The target is a PDZ domain-containing protein from Lophotrochozoa, possibly just one domain of it: MLKPAKQPPKSPSPTKNKREPRHWNERVHECILSAGPEGLFPMVIKGGAENGQFCYIGEIKQDQMNYHSGKLHHDEILLEIQGQKVSGFTLRDLLEWLKHVSKNSAPVMFKTIKAGE

The starting antibody Fv is: VH: EVQLVESGGGLVQPGGSLRLSCAASGFPFGPYEVHWVRQAPGKGLEWVAEFSIRFEIKYYADSVKGRFTISADTSKNTAYLQMNSLRAEDTAVYYCARINLEISQFWFHYLFEYWGQGTLVTVSS VL: DIQMTQSPSSLSASVGDRVTITCRASQSNVYLVAWYQQKPGKAPKLLIYSTSRLQSGVPSRFSGSRSGTDFTLTISSLQPEDFATYYCQQEYSHPSTFGQGTKVEIK

The two are predicted to dock like this:
């Protein structure tokens, strides 16, 4: 008795994809979130122009983040916060800007890019 | 060293005006927030006004909104508090203070790390 | 606005005593409190920031903590130079607001 073939499994991919960083704008991610009850944002921000670096995201406590859309990840470079371009900021200036835009748990829009571009 | 020196206090009648100055030395004002905090005689501290010079953002206590104006002149490294329509309850020592933002793992910090010596404003008939 | 309510308004203590001052926030979203010491005729001096962090040059006998909306400044062994008025301040929300103060006096 022949068993009718159900859908065949998809062919395995002949090659695995490596990194695909082609264009800067294709890697830009948007995220909207509010400061949580544990403080401004349960993440570490590192770098800054005083260290010759972009400001970037370090450790995140993901289960404490108050996301409205999108998500932030470790090592993402901060490009824009609430309409302000921040890529040339010192860490001090970035934290001061965040303080002002995040008050009273206001939603804050972040634009980030993955490190390694 | 960081220093803040207030000036411009004095005796004024109700309804009058004064302009306070806060001269900074040992640092440029431009990258920092400046605050005014007052203390009525025998009373506690009351925050009055804030100016984020870098971002041009100003805030005022409700008790002074519409009467007080905070400003700065970065070329003179000096902040100002213009006080109009003064009332007896505005009588206080006025301090200027600079915040210092500490970078921490999870927090902003409004640290009034540096204070001037204060200038006395007395509003009486 | 967030109200910060200190207790007690004053206390008397002896050198060597453990002193505890409490500051209650009117809202549960306050997490960041600073503590200041003020002596007569002087500007306030920052002691504690971010609830529990000690400012540089401040003796380790000072400490801060939080339990819910209650924030505590503790002086573990009171010294002669610690007789002063102490203020809490919420450092997160606008407008930034201070407690009414606690005067620590010699017994």
């Amino acid at each position: 008795m022949l068993k009718p073939a159900k859908q065949p499994p998809k062919s395995p991919s002949p090659t695995k994809n490596k990194r695909e960083p082609r264009h800067w704008n294709e890697r830009v991610h948007e995220c909207i979130l509010s400061a949580g009850p544990e403080g401004l944002f349960p993440m570490v921000i590192k770098g800054g122009a005083e260290n010759g670096q972009f400001c970037y995201i370090g450790e995140i406590k993901q289960d404490q983040m108050n996301y409205h859309s999108g998500k932030l990840h470790h090592d993402e470079i901060l490009l824009e916060i609430q309409g302000q371009k921040v890529s040339g900021f010192t860490l001090r200036d970035l934290l001061e800007w965040l303080k002002h835009v995040s008050k009273n748990s206001a939603p804050v829009m972040f634009k980030t890019i993955k490190a390694g571009e | 060293e960081v220093q803040l020196v207030e000036s411009g206090g004095g005796l004024v009648q109700p309804g009058g005006s004064l302009r306070l100055s806060c001269a900074a030395s040992g640092f440029p004002f431009g990258p920092y927030e400046v605050h005014w905090v007052r203390q009525a005689p025998g009373k506690g501290l009351e925050w009055v006004a804030e100016f984020s010079i870098r971002f041009e953002i100003k805030y005022y206590a409700d008790s002074v909104k519409g009467r007080f104006t905070i400003s700065a002149d970065t070329s003179k490294n000096t902040a100002y508090l213009q006080m109009n329509s003064l009332r007896a309850e505005d009588t206080a020592v006025y301090y200027c203070a600079r915040i210092n933002l500490e970078i921490s793992q999870f927090w902003f910090h409004y640290l009034f790390e540096y204070w001037g010596q204060g200038t006395l404003v007395t509003v009486s008939s | 606005d967030i109200q910060m309510t200190q207790s007690p308004s004053s206390l008397s203590a002896s050198v060597g005593d453990r002193v505890t001052i409490t500051c209650r926030a009117s809202q549960s979203n306050v997490y960041l409190v600073a503590w200041y010491q003020q002596k007569p005729g002087k500007a306030p001096k920052l002691l504690i920031y971010s609830t529990s962090r000690l400012q540089s040059g401040v003796p380790s006998r000072f400490s801060g903590s939080r339990s819910g909306t209650d924030f505590t400044l503790t002086i573990s062994s009171l010294q002669p130079e610690d007789f002063a008025t102490y203020y809490c301040q919420q450092e997160y929300s606008h407008p930034s607001t201070f407690g009414q103060g606690t005067k620590v006096e010699i017994k």

The site centres on a target helix, L91 to S102, that mixes hydrophobic and charged side chains. Around it lie the G36–P42 loop, the M43–I45 strand, E59–K61, F89 and the K103–S105 loop. Antibody residues carry VH or VL and are numbered sequentially along each chain; unmarked residues are the target's. Every structure and binding effect here is computed, not measured. Each step makes substitutions in the reference, the best design so far.

Q: What does VH Y32D/F106Y do to the starting design?

A: The pair is predicted to be harmless but no help, so the reference stays. In the reference, VH Y32 rests against R92, and VH F106, in CDR-H3, against P42 and M43. Aspartate could complement arginine and tyrosine keeps a ring, but the variant's placement is too uncertain to confirm either idea.

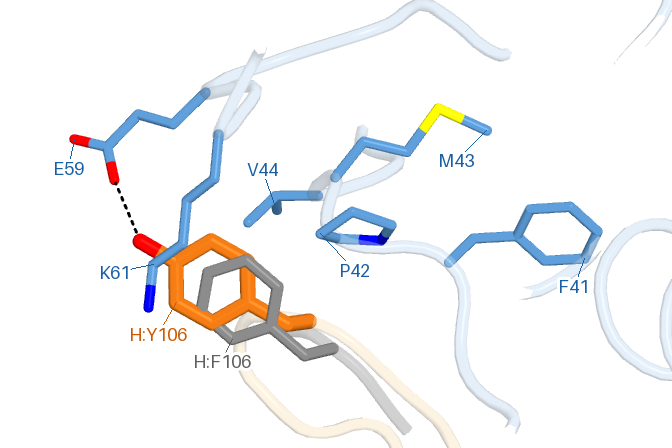
VH F106Y near P42, M43 and V44, with the old side chain gray, the new one orange and target residues blue. In every panel, a dashed line is a polar contact in that particular model; the text follows the consensus of the predictions, so the two can differ.

Q: What about VH E50V with VL S93H?

A: Predicted binding is weaker. VH E50, in CDR-H2, forms a salt bridge with K99, while VL S93 only grazes N104. Valine cannot pair with lysine, a plausible cost, though no reliable structure emerges and the histidine may contribute.

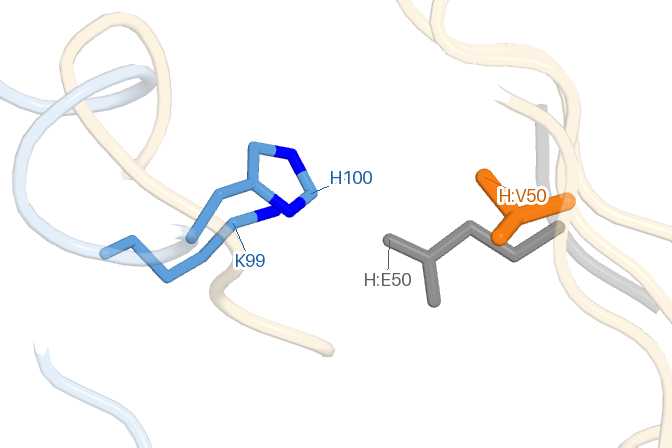
VH E50V beside K99 and H100.

Q: How does VH E50G/Y110F fare?

A: The modelled interaction gets weaker. Glycine removes the charge facing K99, and phenylalanine lacks the hydroxyl with which VH Y110 can hydrogen-bond to K103. Either loss could matter, and the variant's position is unresolved.

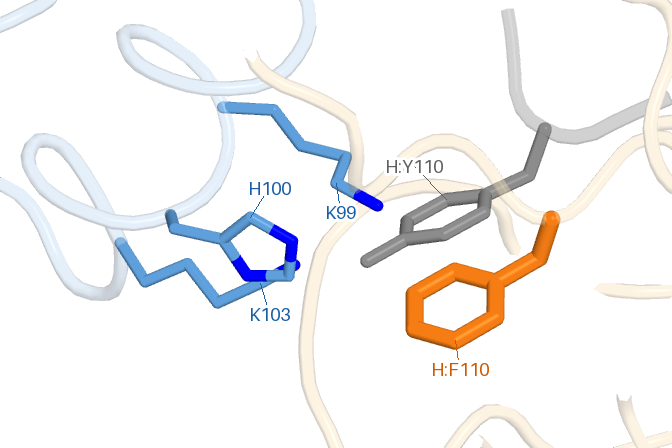
VH Y110F with K99, H100 and K103.

Q: What follows from VH F55K?

A: This substitution is predicted to be harmful. The CDR-H2 ring lies against F89, D93, E96 and W97. Lysine might seem suited to the two acids, but it probably cannot replace a flat surface next to two aromatics. Its own contacts cannot be modelled dependably.

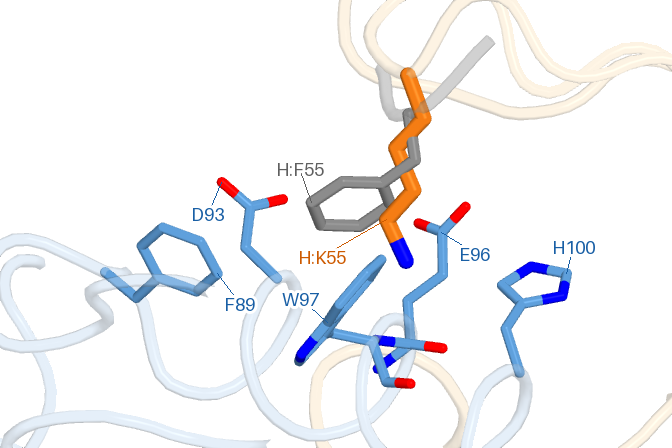
VH F55K among F89, D93, E96, W97 and H100.

Q: And VH L101P/F106W?

A: The predicted effect is negative. Reference VH L101 leans on E96. Proline could distort CDR-H3, or tryptophan could be too bulky beside P42 and M43; without a trustworthy pose, the two cannot be separated.

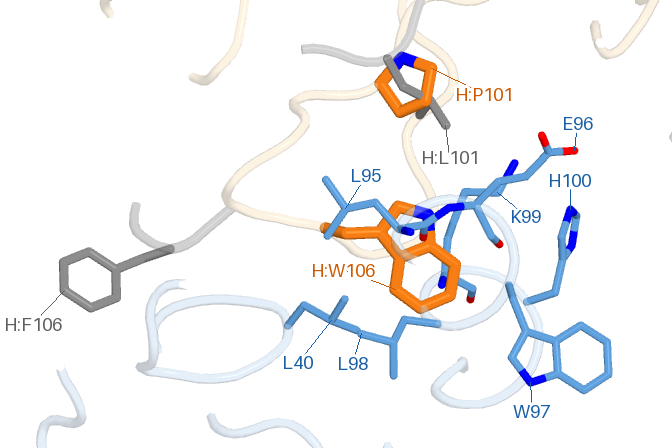
VH L101P/F106W with L40 and the L95–H100 stretch.

Q: What happens with VH F108V and VL Y31D?

A: Together they weaken predicted binding. VH F108 covers L95, L98 and K99, and VL Y31 touches P37 and E38. Valine offers less hydrophobic surface, and aspartate could repel E38. Both explanations are tentative, since the variant has no well-defined placement.

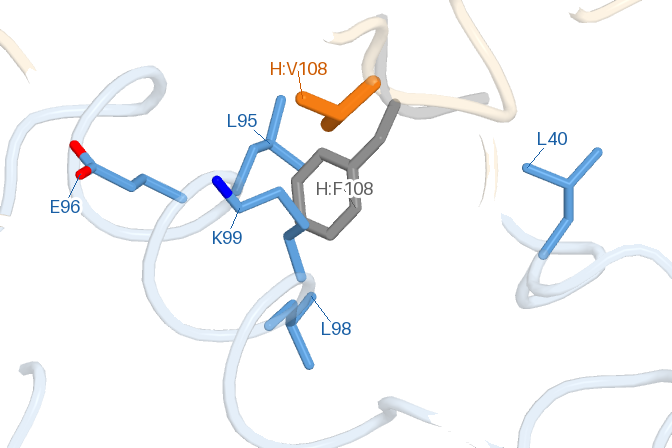
VH F108V near L40, L95, L98 and K99.

Q: What is the effect of VH Q105L?

A: It is predicted to be harmful. The glutamine sits against V44, which looks like a natural partner for leucine. The old contact does not explain the result, and the new ones are uncertain.

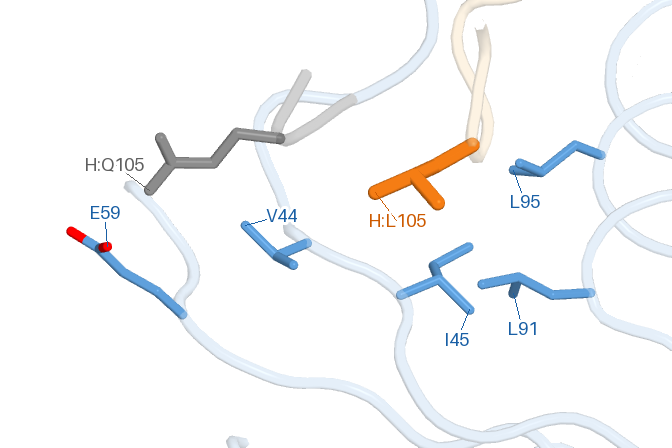
VH Q105L near V44, I45 and L91.

Q: Where does VH Y110W lead?

A: Predicted binding is stronger, and this becomes the reference. Tyrosine touches K99 and hydrogen-bonds to K103; tryptophan gives up that bond but spreads across R92, L95, E96 and K99. Its broader ring probably covers the helix better. VH F106 also gains V44 and E59, while VH L101 leaves E96 and VH Q105 leaves V44.

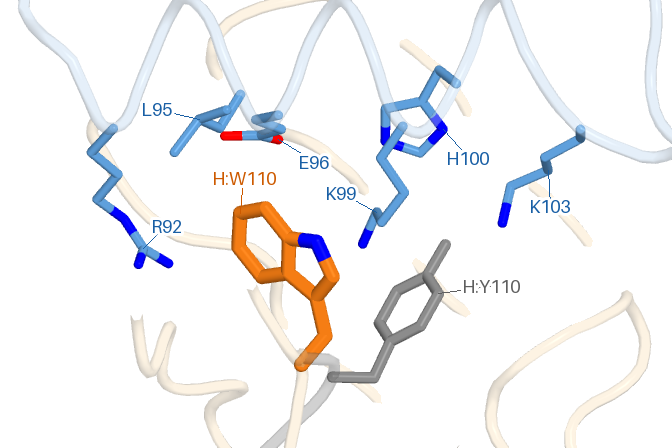
VH Y110W with R92, L95, E96, K99 and K103.

Q: What comes of VH P31S/W110Y?

A: The modelled interaction gets weaker, so tryptophan stays. Tyrosine recovers the K103 hydrogen bond but, of the helix residues tryptophan covers, keeps only K99. In CDR-H1, VH P31's backbone bond to R92 gives way to serine barely reaching E96. A new salt bridge from VH E50 to K103 apparently does not compensate. This fits the previous step, although serine may share the cost.

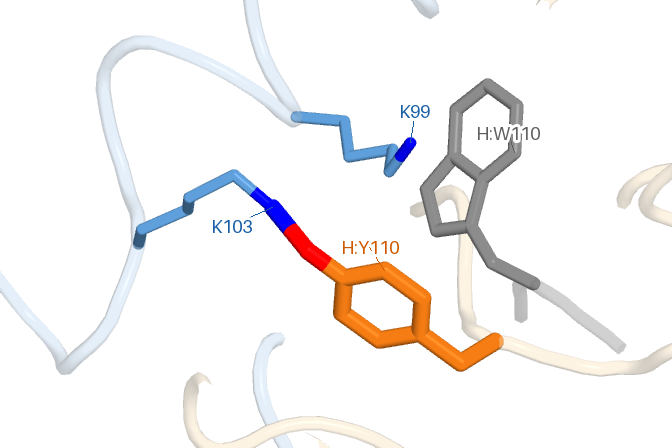
VH W110Y beside K99 and K103.

Q: How about VH I103Q/W107A?

A: The predicted effect is positive, and both are carried forward. VH I103 contacts L91 and L95; glutamine keeps L95 and hydrogen-bonds to the I45 backbone. An amide can satisfy an exposed strand edge as isoleucine cannot. Alanine at VH 107 still touches L40, suggesting the large ring is dispensable. VH F106 adds P42 and I60, and VL E91 gains a backbone hydrogen bond with K103. Neither substitution can be credited alone.

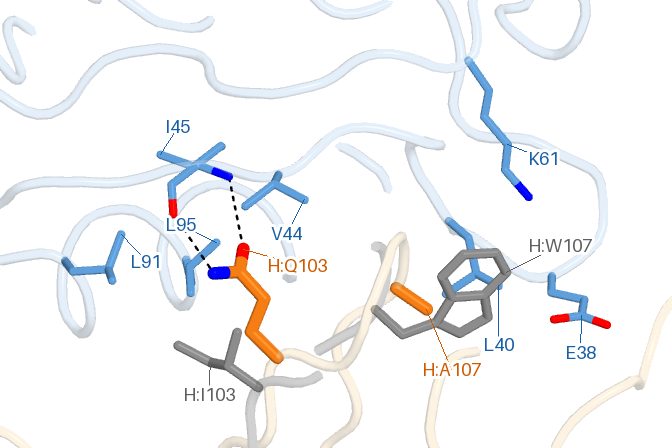
VH I103Q/W107A with L40, V44, I45, L91 and L95.

Q: What does VH E33P/E102I bring?

A: It is predicted to be harmful. VH E33 sits close to the like-charged E96, but it also forms a salt bridge with K99 and a hydrogen bond to H100. Proline retains only contact with E96, and the bridge from VH E50 to K99 disappears too. Those losses are the likelier cause, since neither residue at VH 102 steadily touches the target.

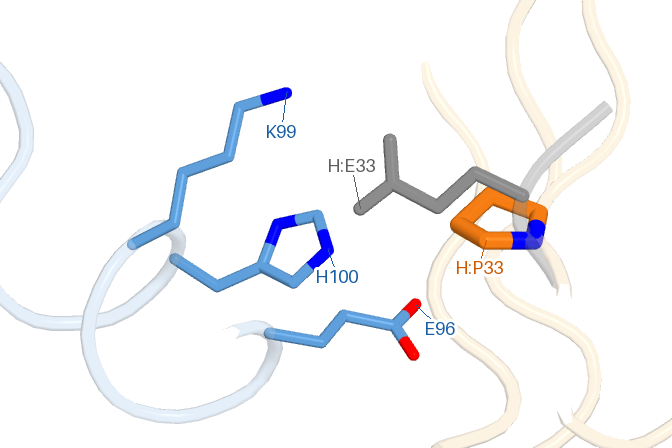
VH E33P facing E96, K99 and H100.

Q: How does the model respond to VH E33Y/E50Y?

A: Predicted binding is far weaker. Both glutamates that pair with K99 become bulky, neutral rings. Lost charge pairing and crowding are reasonable suspects, though no credible arrangement of the complex is found.

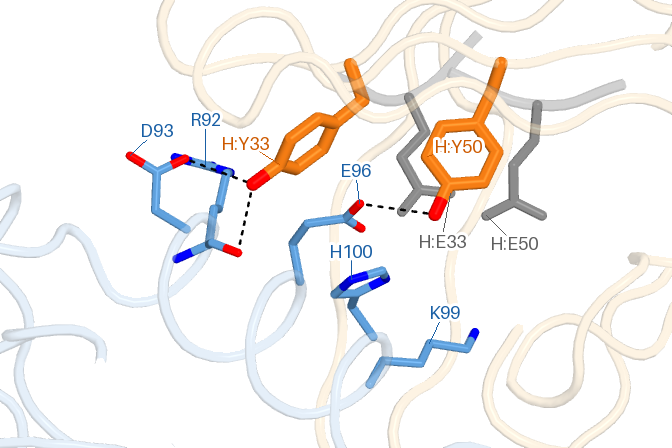
VH E33Y/E50Y near E96, K99 and H100.

Q: What results from VH P31D with VL T51A?

A: The pair is predicted to be helpful and joins the reference. Proline's backbone bond to R92 is replaced by aspartate's faint contact with R92 and E96, and VL 51 has no steady contact before or after. Elsewhere, VH Y59 hydrogen-bonds to K103 as VL E91 lets go, VH Q103 trades L95 for V44, and VH F108 loses L98. These contacts do not clearly explain the gain.

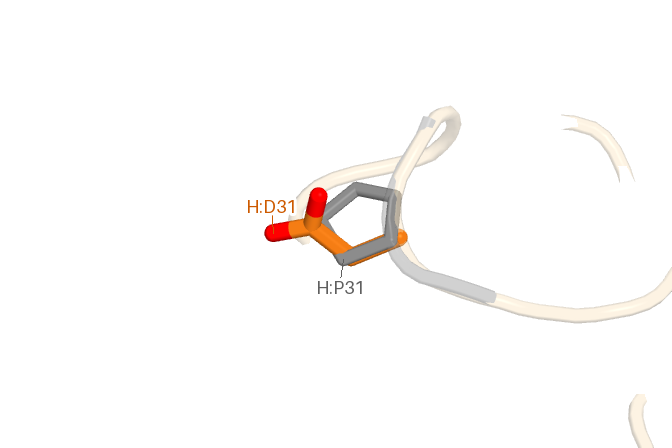
VH P31D, with no target residue close enough to be drawn.

Q: What does VL V30G change?

A: The modelled interaction gets stronger, giving a new reference. This CDR-L1 valine has no lasting target contact, whereas glycine makes a backbone-to-backbone hydrogen bond with P37. Its flexibility probably lets the two loops meet. VL L32 gains L40, VH L101 gains L95 and VH W110 gains K103, while VH Y59 loses K103 and VH F106 loses M43.

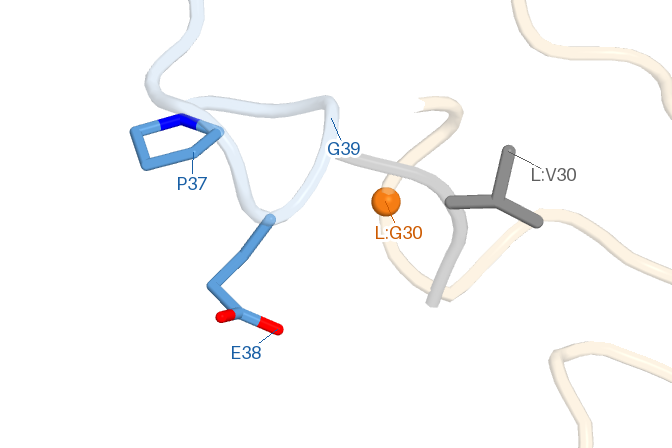
VL V30G beside P37, E38 and G39.

Q: And VH E33P on its own?

A: The predicted effect is negative, so glutamate stays. Proline again touches only E96, giving up the K99 salt bridge and H100 hydrogen bond. Here the substitution is isolated, which suggests those bonds outweigh any repulsion from E96, although proline may also strain the backbone.

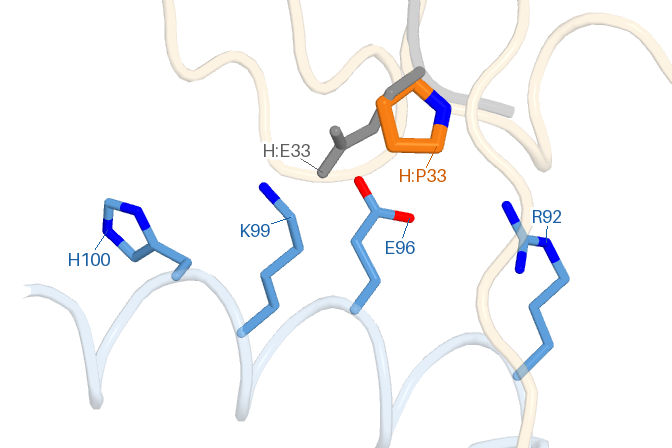
VH E33P with R92, E96, K99 and H100.

The best design carries VH P31D/I103Q/W107A/Y110W and VL V30G/T51A. Its predicted binding is far stronger than the start's, and its interface is modelled with confidence: VH: EVQLVESGGGLVQPGGSLRLSCAASGFPFGDYEVHWVRQAPGKGLEWVAEFSIRFEIKYYADSVKGRFTISADTSKNTAYLQMNSLRAEDTAVYYCARINLEQSQFAFHWLFEYWGQGTLVTVSS VL: DIQMTQSPSSLSASVGDRVTITCRASQSNGYLVAWYQQKPGKAPKLLIYSASRLQSGVPSRFSGSRSGTDFTLTISSLQPEDFATYYCQQEYSHPSTFGQGTKVEIK

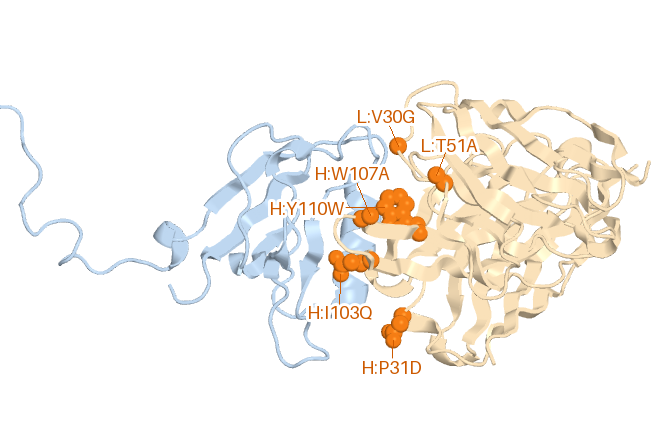
The whole final complex, with the target pale blue, the binder pale orange and side chains that differ from the start as orange spheres.

Against this target, the predictions favor acids and aromatics around the helix. VH E33 and VH E50 pair with K99, with the clearest evidence for VH E33, while VH R54 pairs with D93. VH F55 supplies a ring against F89 and W97, and VH F108 another against L40, F41, I45, L95 and L98. Tryptophan is preferred to tyrosine at VH 110; its neighbours shift between models, ending as L40, K99 and K103.

Toward the edges, the predictions favor hydrogen bonds to the target's backbone: glutamine at VH 103 reaches I45, and glycine at VL 30 meets P37. VH F106 spans P42 and E59–K61, while alanine suffices at VH 107 alongside VH Q103.

The substitutions to avoid, judging by the models, are proline at VH 33, lysine at VH 55 and leucine at VH 105. Removing the charge at VH 50 or shrinking VH F108 also looks unfavorable, though those changes appear only in pairs. Above all, the predictions argue against replacing both acids facing K99 with tyrosine.